# Reviewing a minibinder against ribonuclease VapC

A tyrosine marks this site on the bacterial ribonuclease VapC, offering both a ring to pack against and a hydroxyl for hydrogen bonding. Around it lie nonpolar side chains and several charged ones. The binder is a 75-residue miniprotein.

Target sequence: MAVLIDTSILIAYERGQLDIATHVVGREAEGFSLSVISASELLHGVQRAADAAIQARRLAFVEAILARFPVLEIDLEVTRTHAILWSNLAQRGEMIGVHDSWIAATCIAHGLTLVTANIREFDRVPGLQLENWSRP

Starting binder: MKKKKLKNKKKRKKLLKKIEKVAKRFEKLIESGDPNAEDISKFQKAFLKIAREADDDPEVAALAFENSFEFLFGR

In silico complex, binder last:
Amino acid sequence: MAVLIDTSILIAYERGQLDIATHVVGREAEGFSLSVISASELLHGVQRAADAAIQARRLAFVEAILARFPVLEIDLEVTRTHAILWSNLAQRGEMIGVHDSWIAATCIAHGLTLVTANIREFDRVPGLQLENWSRP
Amino acid sequence: MKKKKLKNKKKRKKLLKKIEKVAKRFEKLIESGDPNAEDISKFQKAFLKIAREADDDPEVAALAFENSFEFLFGR
């Protein structure tokens, strides 16, 4: 698996705010995955829906994502990676969000490129390969 | 209430037909050659538009999203 997709990209895609075809055509062999953290964020978004109709549509979208993409769990290897990453960021005074730190650790532990719209936050993480699909 | 149910049933049937039509067109495109990013983008946008139109029908929305992902990301 070569790429891990951040929650922000999937939401933008669902809303028609991002055309991702130009980024994925010809890359089918690379594989695309999600972090369990992103799966959690999507499922929480379903629960926060303003009414039943919105909730049902969000669930339909989220379940289609979960059925399509492998969801990478947090195992001991990811946990060891996170401890090093978190300590390094804290020592430099360059902390990122807790959820983002686990996503980054998953990518580093598995040698994956992270696809996200939030380049500024993730640029702080040494050794993390990034792609920004929200820019041409 | 009965009037709204009948209107929703008609809307569901229309949207399911749209999904089938878009999927058939894309299947023919794949069979005839390698579609480029622009072709795939057009079909993805068509499915996403149907999913948004099916805001009050989660079964139809799910089918549209599943088709969109299948064609965009492959297997």

Every structure and binding effect here is computed, not measured.

The binder's second helix runs past the target's Asp19, Ala21, Thr22 and Val25. Its third helix covers a mostly nonpolar surface that includes the target's Ile20, Val24, Ala60 and Phe61. Both helices reach the tyrosine, Tyr13. Each round modifies the incumbent, the best design so far, and is judged against it.

## Round 1: D55E

What is modeled here is D55E, and it appears to leave binding unaffected. The binder's loop residue Asp55 forms a salt bridge with the target's Arg57, while the longer glutamate only grazes Arg57 and Ala53. That bridge seems to contribute little, and the starting design remains the incumbent.

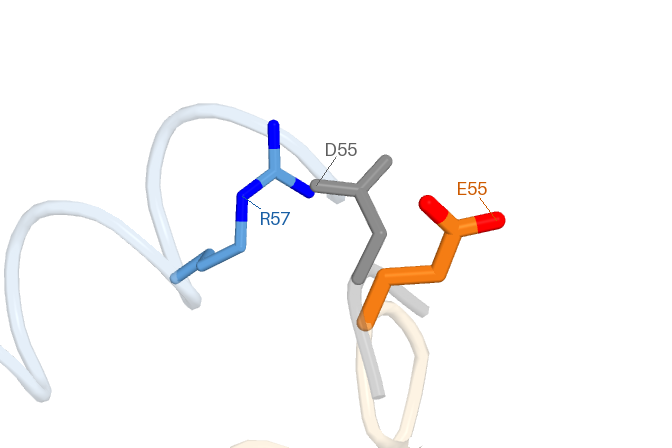
D55E beside the target's Arg57, with the old side chain gray, the new one orange and target residues blue. Throughout, dashed lines are the polar contacts of just the one model drawn; the text goes by what most predictions agree on, which may be fewer bonds.

## Round 2: A37S

With A37S, predicted binding stays put. Ala37, in the binder's second helix, rests on the target's Thr22. The serine variant has no reliable pose, so contacts cannot explain why it keeps pace. Alanine stays.

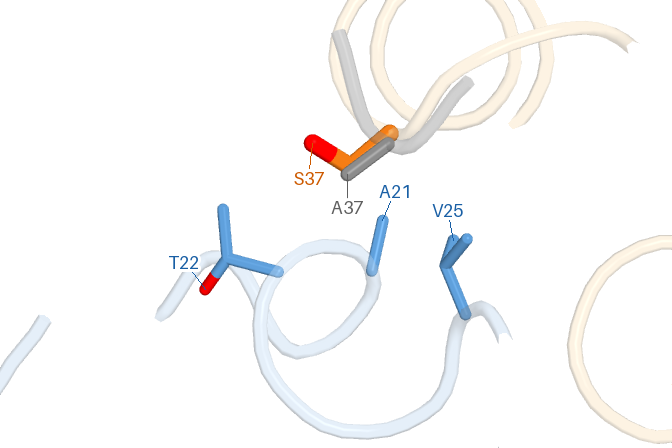
A37S with the target's Ala21, Thr22 and Val25.

## Round 3: A37F and L72E

The computed effect of A37F and L72E on binding is negative. Leu72, in the binder's third helix, lies against the target's Tyr13, Ile20, Ala21 and Val24, and the variant cannot be placed with confidence. Burying a carboxylate there is a plausible cost, though the bulky ring at 37 may also matter. Neither substitution is kept.

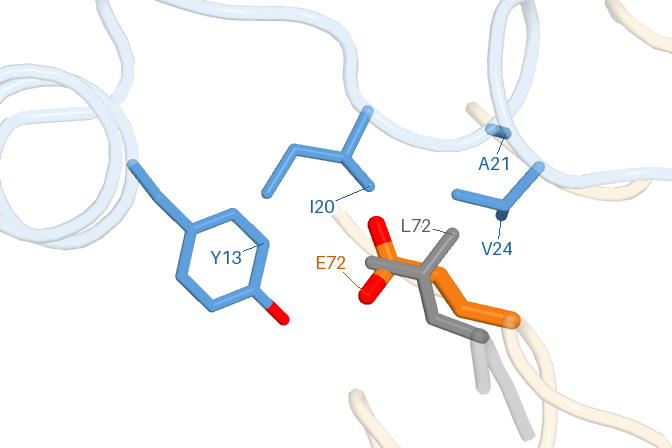
L72E with the target's Tyr13, Ile20, Ala21 and Val24.

## Round 4: L72F

Through L72F the binder is modified, and its predicted affinity holds steady. The ring keeps the target's Ile20 and Val24 and reaches its Phe69, but gives up Tyr13 and Ala21. The binder's neighboring Phe73 leaves the target's Ile5, Ile20 and Val24 and meets Arg68. The larger side chain seems merely to redistribute the packing, so leucine stays.

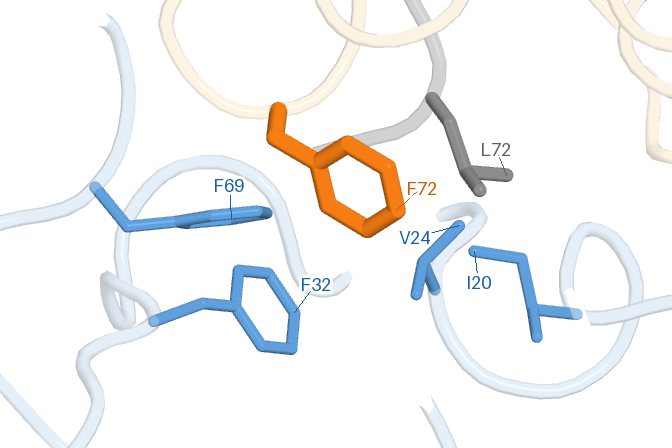
L72F with the target's Ile20, Val24, Phe32 and Phe69, the old binder laid onto the new pose.

## Round 5: R52K

As for the R52K variant, it is predicted to bind about the same. Arg52, in the binder's second helix, only brushes the target's Glu14, Arg15 and Gly16. Lysine keeps the positive charge and is similarly peripheral, although the binder's Phe65 loses touch with Glu14. The incumbent stands.

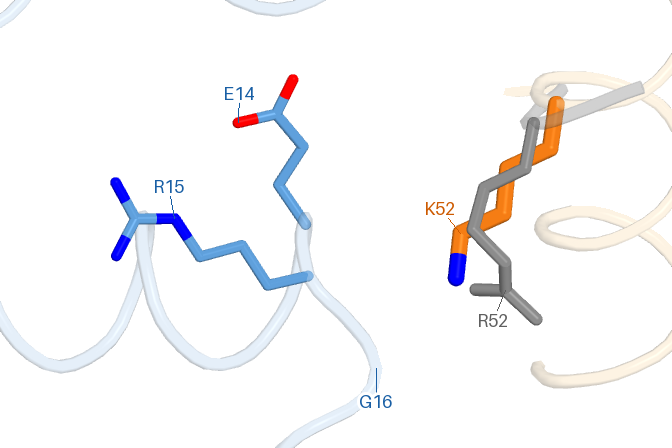
R52K with the target's Glu14, Arg15 and Gly16.

## Round 6: R52D and A62L

Modeled together, R52D and A62L appear to enhance binding. Reversing the charge at 52 replaces glancing contacts with a salt bridge to the target's Arg57. In the third helix, Ala62 meets only the target's Ala60, whereas leucine also spreads over Glu63 and Ala64. Either charge pairing or wider coverage could account for the gain. Both substitutions enter the new incumbent.

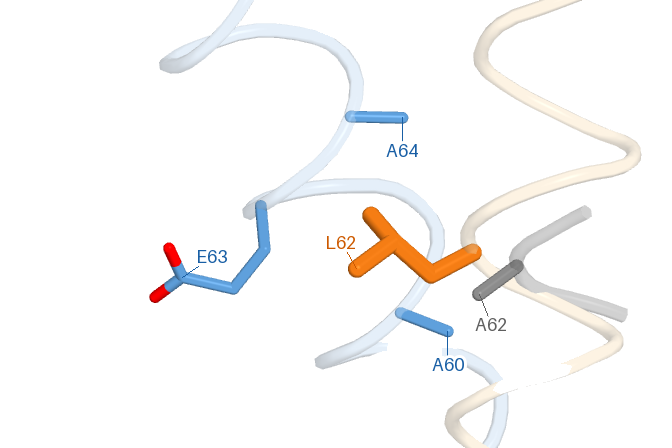
A62L with the target's Ala60, Glu63 and Ala64.

## Round 7: L48H

With L48H, predicted binding goes up. Leu48, in the binder's second helix, simply packs against the target's Tyr13. Histidine keeps that contact and adds a hydrogen bond, and the binder's Leu72 also settles against the tyrosine. A polar ring plausibly suits a partner that is itself both aromatic and polar. His48 is carried forward.

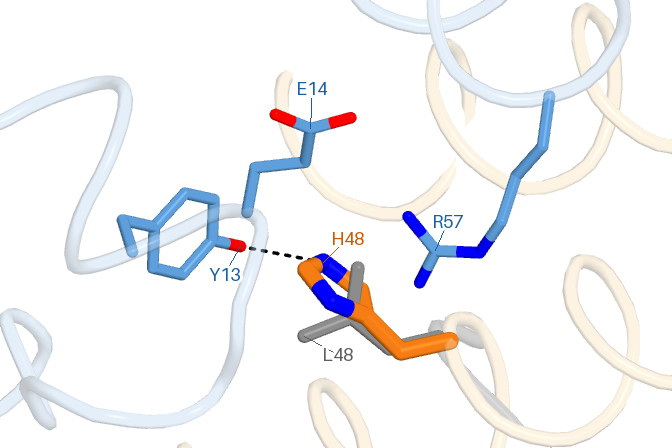
L48H with the target's Tyr13, Glu14 and Arg57.

## Round 8: F65V and L72W

The computed effect of F65V and L72W is strongly negative. Phe65, in the binder's third helix, covers the target's Arg57, Ala60 and Phe61, and the variant has no dependable pose. Valine may leave a gap there, while tryptophan may overfill the space around the target's Ile20 and Val24. The causes cannot be separated, and both substitutions are dropped.

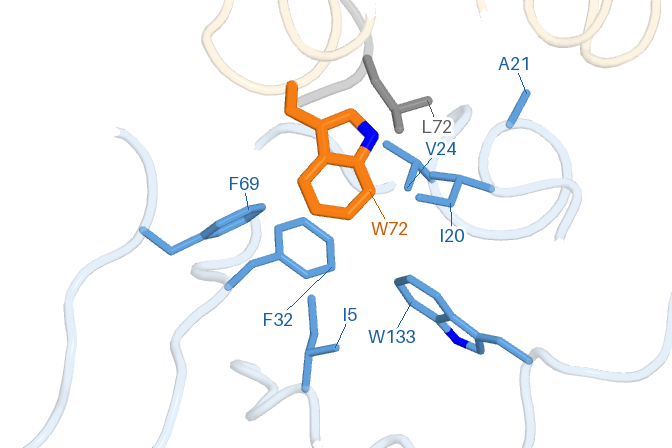
L72W with the target's Ile5, Ile20, Ala21, Val24, Phe32, Phe69 and Trp133.

## Round 9: A37P and F73Y

When the binder takes A37P and F73Y, its predicted affinity falls. The binder's Phe73 sits among the target's Ile5, Ile20, Val24, Phe32 and Phe69. Tyrosine keeps only Phe69 of these and leans on Arg68, perhaps because its hydroxyl is unwelcome in a nonpolar pocket.

Proline at 37 adds contact with the target's Ala21 but could disturb the helix. The binder's Ser68 and Leu72 also lose their hold on Tyr13. The incumbent is unchanged.

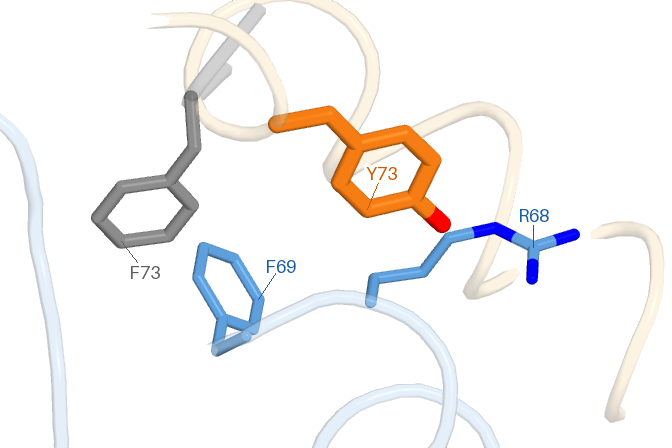
F73Y with the target's Arg68 and Phe69, the old binder laid onto the new pose.

## Round 10: F65L and F69Y

The variant with F65L and F69Y is predicted to bind far worse. The binder's Phe69 nestles against the target's Tyr13, Phe61, Ala64, Ile65 and Phe69, beside the surface its Phe65 covers. No trustworthy pose emerges. Removing one ring and adding a hydroxyl to the other may each spoil a close nonpolar fit, and neither change is retained.

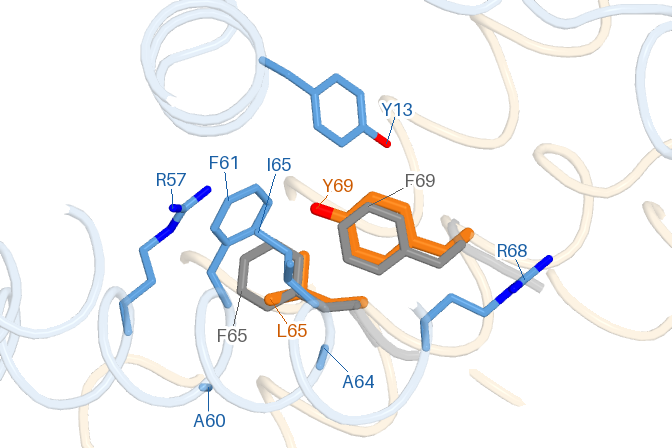
F65L and F69Y laid onto the earlier pose, with the target's Tyr13, Arg57, Ala60, Phe61, Ala64, Ile65 and Arg68.

## Round 11: F65I and F73N

What is modeled next is F65I with F73N, and the pair appears to impair binding severely. The variant's placement is uncertain. Isoleucine lacks the flat face that Phe65 presents to the target's Phe61, and a small polar asparagine seems a poor filler for the pocket around the target's Phe32. Both phenylalanines stay.

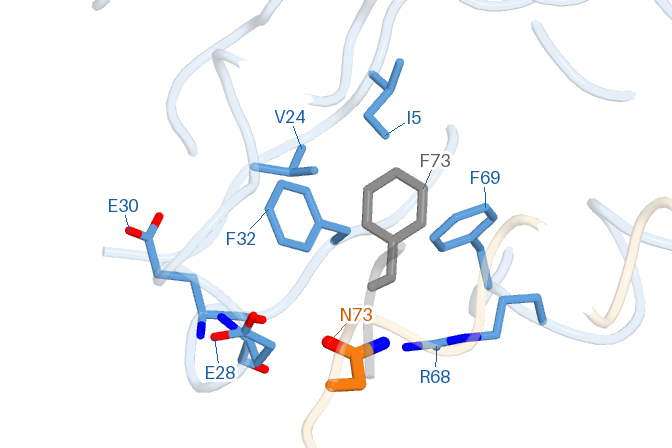
F73N laid onto the earlier pose, with the target's Ile5, Val24, Glu28, Glu30, Phe32, Arg68 and Phe69.

## Round 12: N36T and P58E

With N36T and P58E, computed binding goes up. Pro58, early in the binder's third helix, barely reaches the target's Ala56 and Ala60. Glutamate packs against Leu59 and Ala60, presumably through its methylene groups. Loop position 36 makes no lasting target contact with either side chain, which points toward 58, though an indirect effect remains possible. The incumbent takes both.

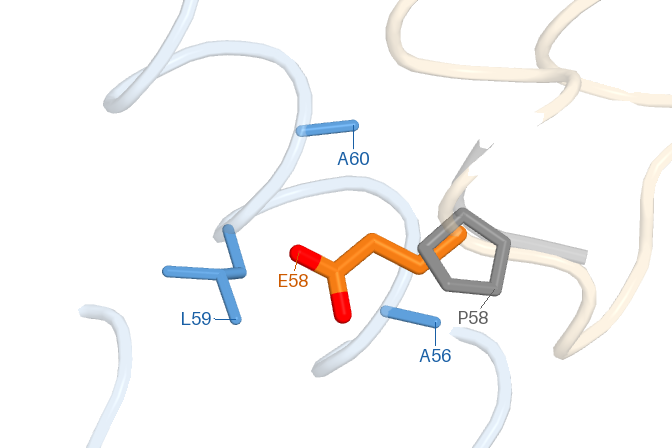
P58E with the target's Ala56, Leu59 and Ala60.

## Round 13: A51Y and R75K

The predicted effect of A51Y and R75K is strongly negative. Ala51, in the binder's second helix, just grazes the target's Arg57. Tyrosine packs against Glu14, Arg57 and Phe61, with hydrogen bonds to Glu14 and the Arg57 backbone. The terminal lysine only brushes the target's Arg68, where Arg75 has no steady contact.

Meanwhile the binder's Gln44 and His48 abandon Tyr13 for target backbone atoms. The bulky ring may displace the helix, buying new contacts at the expense of more useful ones. The pair is discarded.

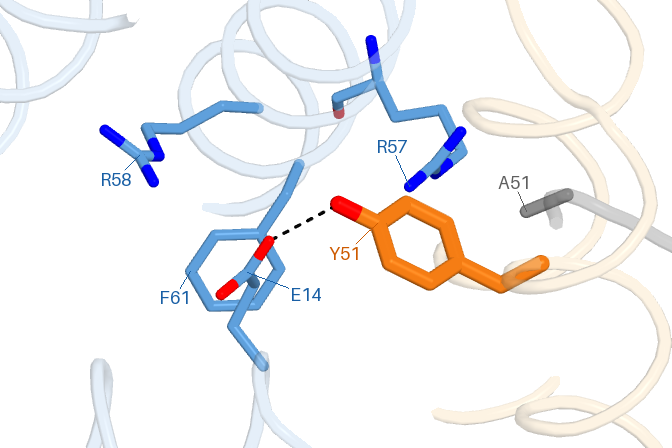
A51Y with the target's Glu14, Arg57, Arg58 and Phe61.

## Round 14: A37E and D56L

Modified through A37E and D56L, the binder holds steady in predicted affinity. Glutamate at 37 meets the target's Thr22 and Val25, just as alanine does. Leucine at loop position 56 rests on the target's Ala52 and Ala53, which aspartate only skims. These edges of the interface seem permissive but unrewarding, and the incumbent stands.

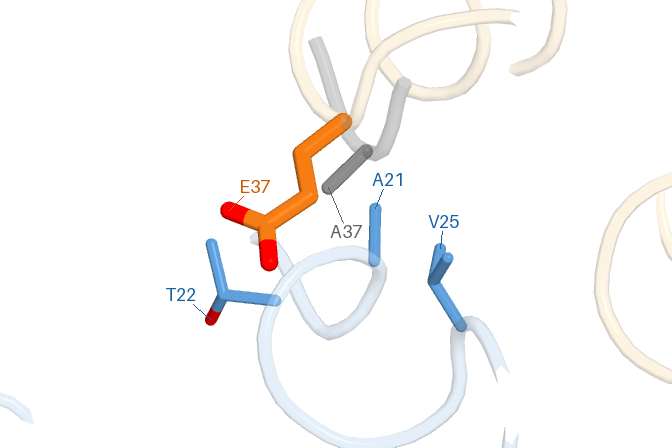
A37E with the target's Ala21, Thr22 and Val25.

## Round 15: E58D

The E58D variant is expected to bind worse. Aspartate keeps the charge but is a methylene shorter, and it meets the target's Ala56 instead of Leu59 and Ala60. This suggests that reach matters at the binder's position 58, and that negative charge alone is not enough. Glu58 stays.

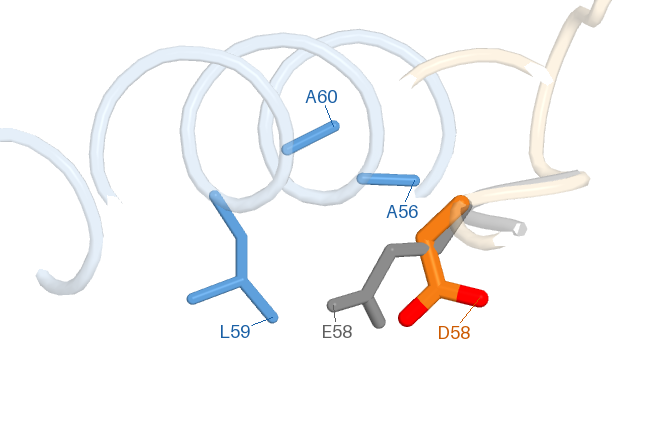
E58D with the target's Ala56, Leu59 and Ala60.

## Round 16: F65D

Modeled on its own, F65D appears to impair binding severely. No convincing pose remains once a carboxylate replaces the ring covering the target's Arg57, Ala60 and Phe61. The nearby arginine apparently cannot compensate for the lost nonpolar surface. This isolates the binder's Phe65 as important and fits the earlier paired losses, without proving their cause. It is retained.

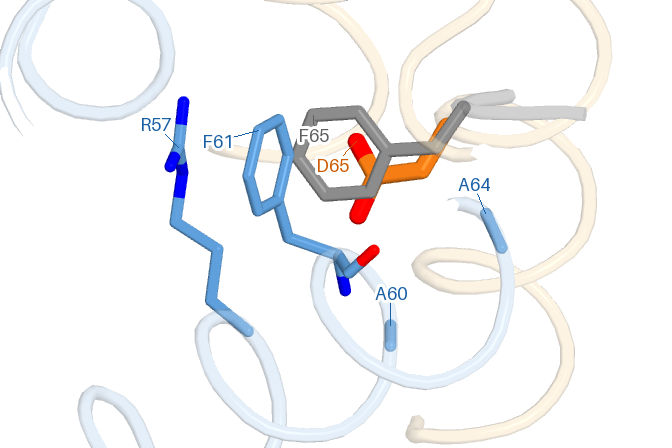
F65D laid onto the earlier pose, with the target's Arg57, Ala60, Phe61 and Ala64.

## Round 17: Q44M

With Q44M, predicted binding stays put. Gln44, in the binder's second helix, packs against and hydrogen-bonds to the target's Tyr13, which methionine scarcely contacts. The binder's Phe69 also regains contact with the target's Phe69. The glutamine's hydrogen bond looks dispensable, but the incumbent is unchanged.

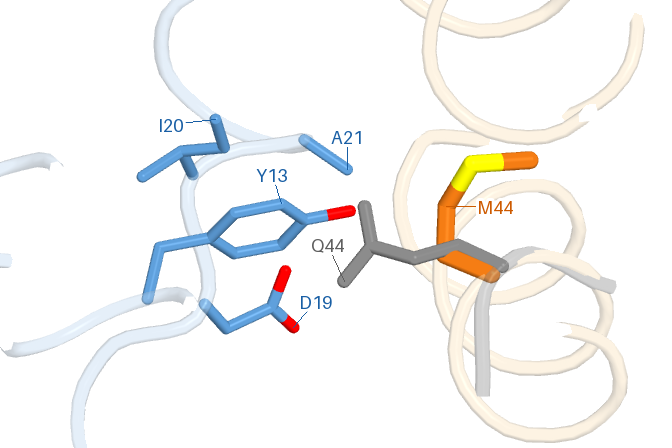
Q44M with the target's Tyr13, Asp19, Ile20 and Ala21.

## Round 18: Q44T and E58M

The computed effect of Q44T and E58M is positive. Threonine, like methionine at 44, largely lets go of the target's Tyr13. Met58 keeps the target's Leu59 and Ala60 and extends to Glu63, while the binder's Ala37 picks up Ala21.

A long, uncharged side chain plausibly suits this patch, covering leucine without bringing a negative charge near Glu63. Neither substitution is tested alone, so the credit is shared, and both join the incumbent.

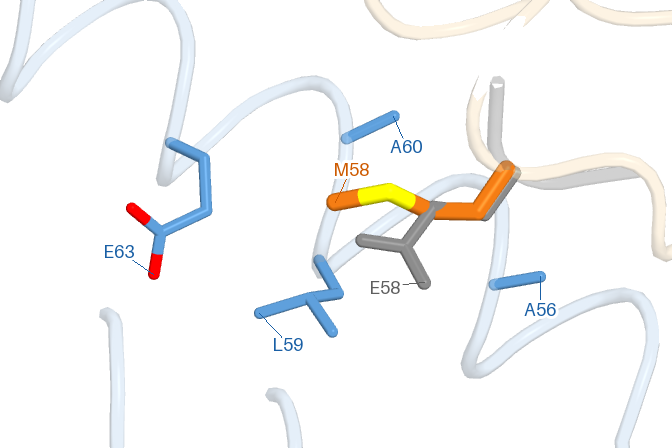
E58M with the target's Ala56, Leu59, Ala60 and Glu63.

## Round 19: H48D and D55W

When H48D and D55W modify the binder, its predicted affinity falls sharply. His48 packs on the target's Tyr13, Asp55 only skims Ala53 and Ala56, and the variant has no credible pose. Aspartate at 48 removes the ring and may repel the target's Glu14, while tryptophan could crowd the loop. Neither is adopted.

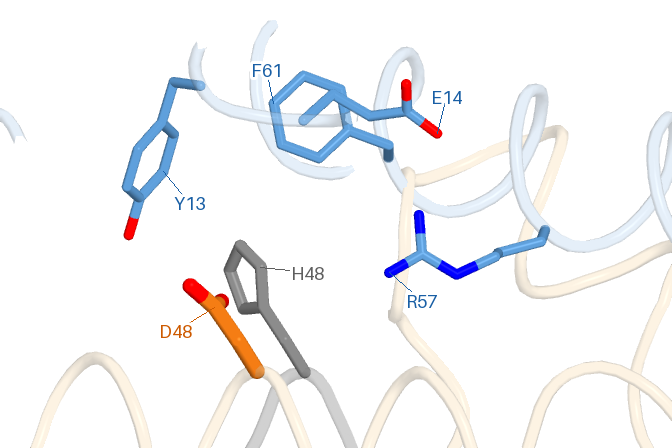
H48D laid onto the earlier pose, with the target's Tyr13, Glu14, Arg57 and Phe61.

## The resulting design

The best design comes from round 18 and carries N36T, Q44T, L48H, R52D, P58M and A62L. It is predicted to bind far better than the start, with a confidently modeled interface.

Final binder: MKKKKLKNKKKRKKLLKKIEKVAKRFEKLIESGDPTAEDISKFTKAFHKIADEADDDMEVALLAFENSFEFLFGR

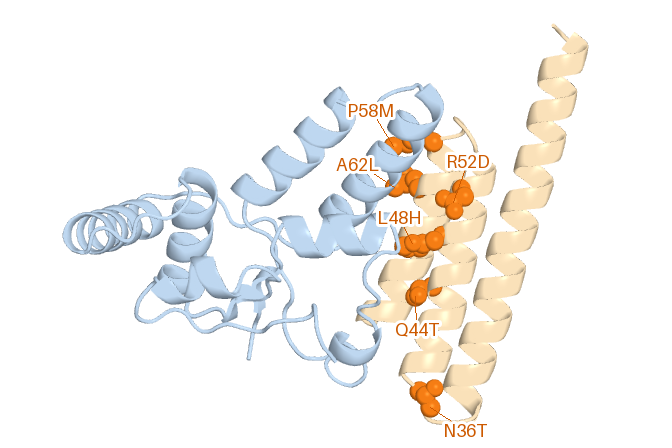
The whole final complex, with the target pale blue, the binder pale orange and side chains that differ from the start as orange spheres.

## What this target wants

The predictions favor a nonpolar core on the binder's third helix. Phe65 covers the target's Ala60 and Phe61, Phe69 lies between Tyr13 and Ile65, Leu72 meets Ile20 and Val24, and Phe73 reaches Ile5 and Phe32. The evidence is most direct for Phe65, since changes at 69 and 73 come only in pairs. Position 72 also accepts phenylalanine.

Around that core, they favor histidine at 48 against the target's Tyr13, although only its packing, not its hydrogen bond, persists in the final model. They also favor aspartate at 52 facing Arg57, leucine at 62 over Ala64, and a long side chain such as methionine at 58 over Leu59, each introduced alongside another substitution. The binder's Ile40 packing and its Ser41 and Ser68 hydrogen bonds remain, but are not tested directly. Positions 37 and 44 allow some variety.

The modeled results argue against smaller or more polar residues in the core, shortening position 58 to aspartate and, less certainly, acid at 48 or bulk at 51 and 55. Added contacts seem worthwhile only when the core and the packing around the target's Tyr13 stay in place.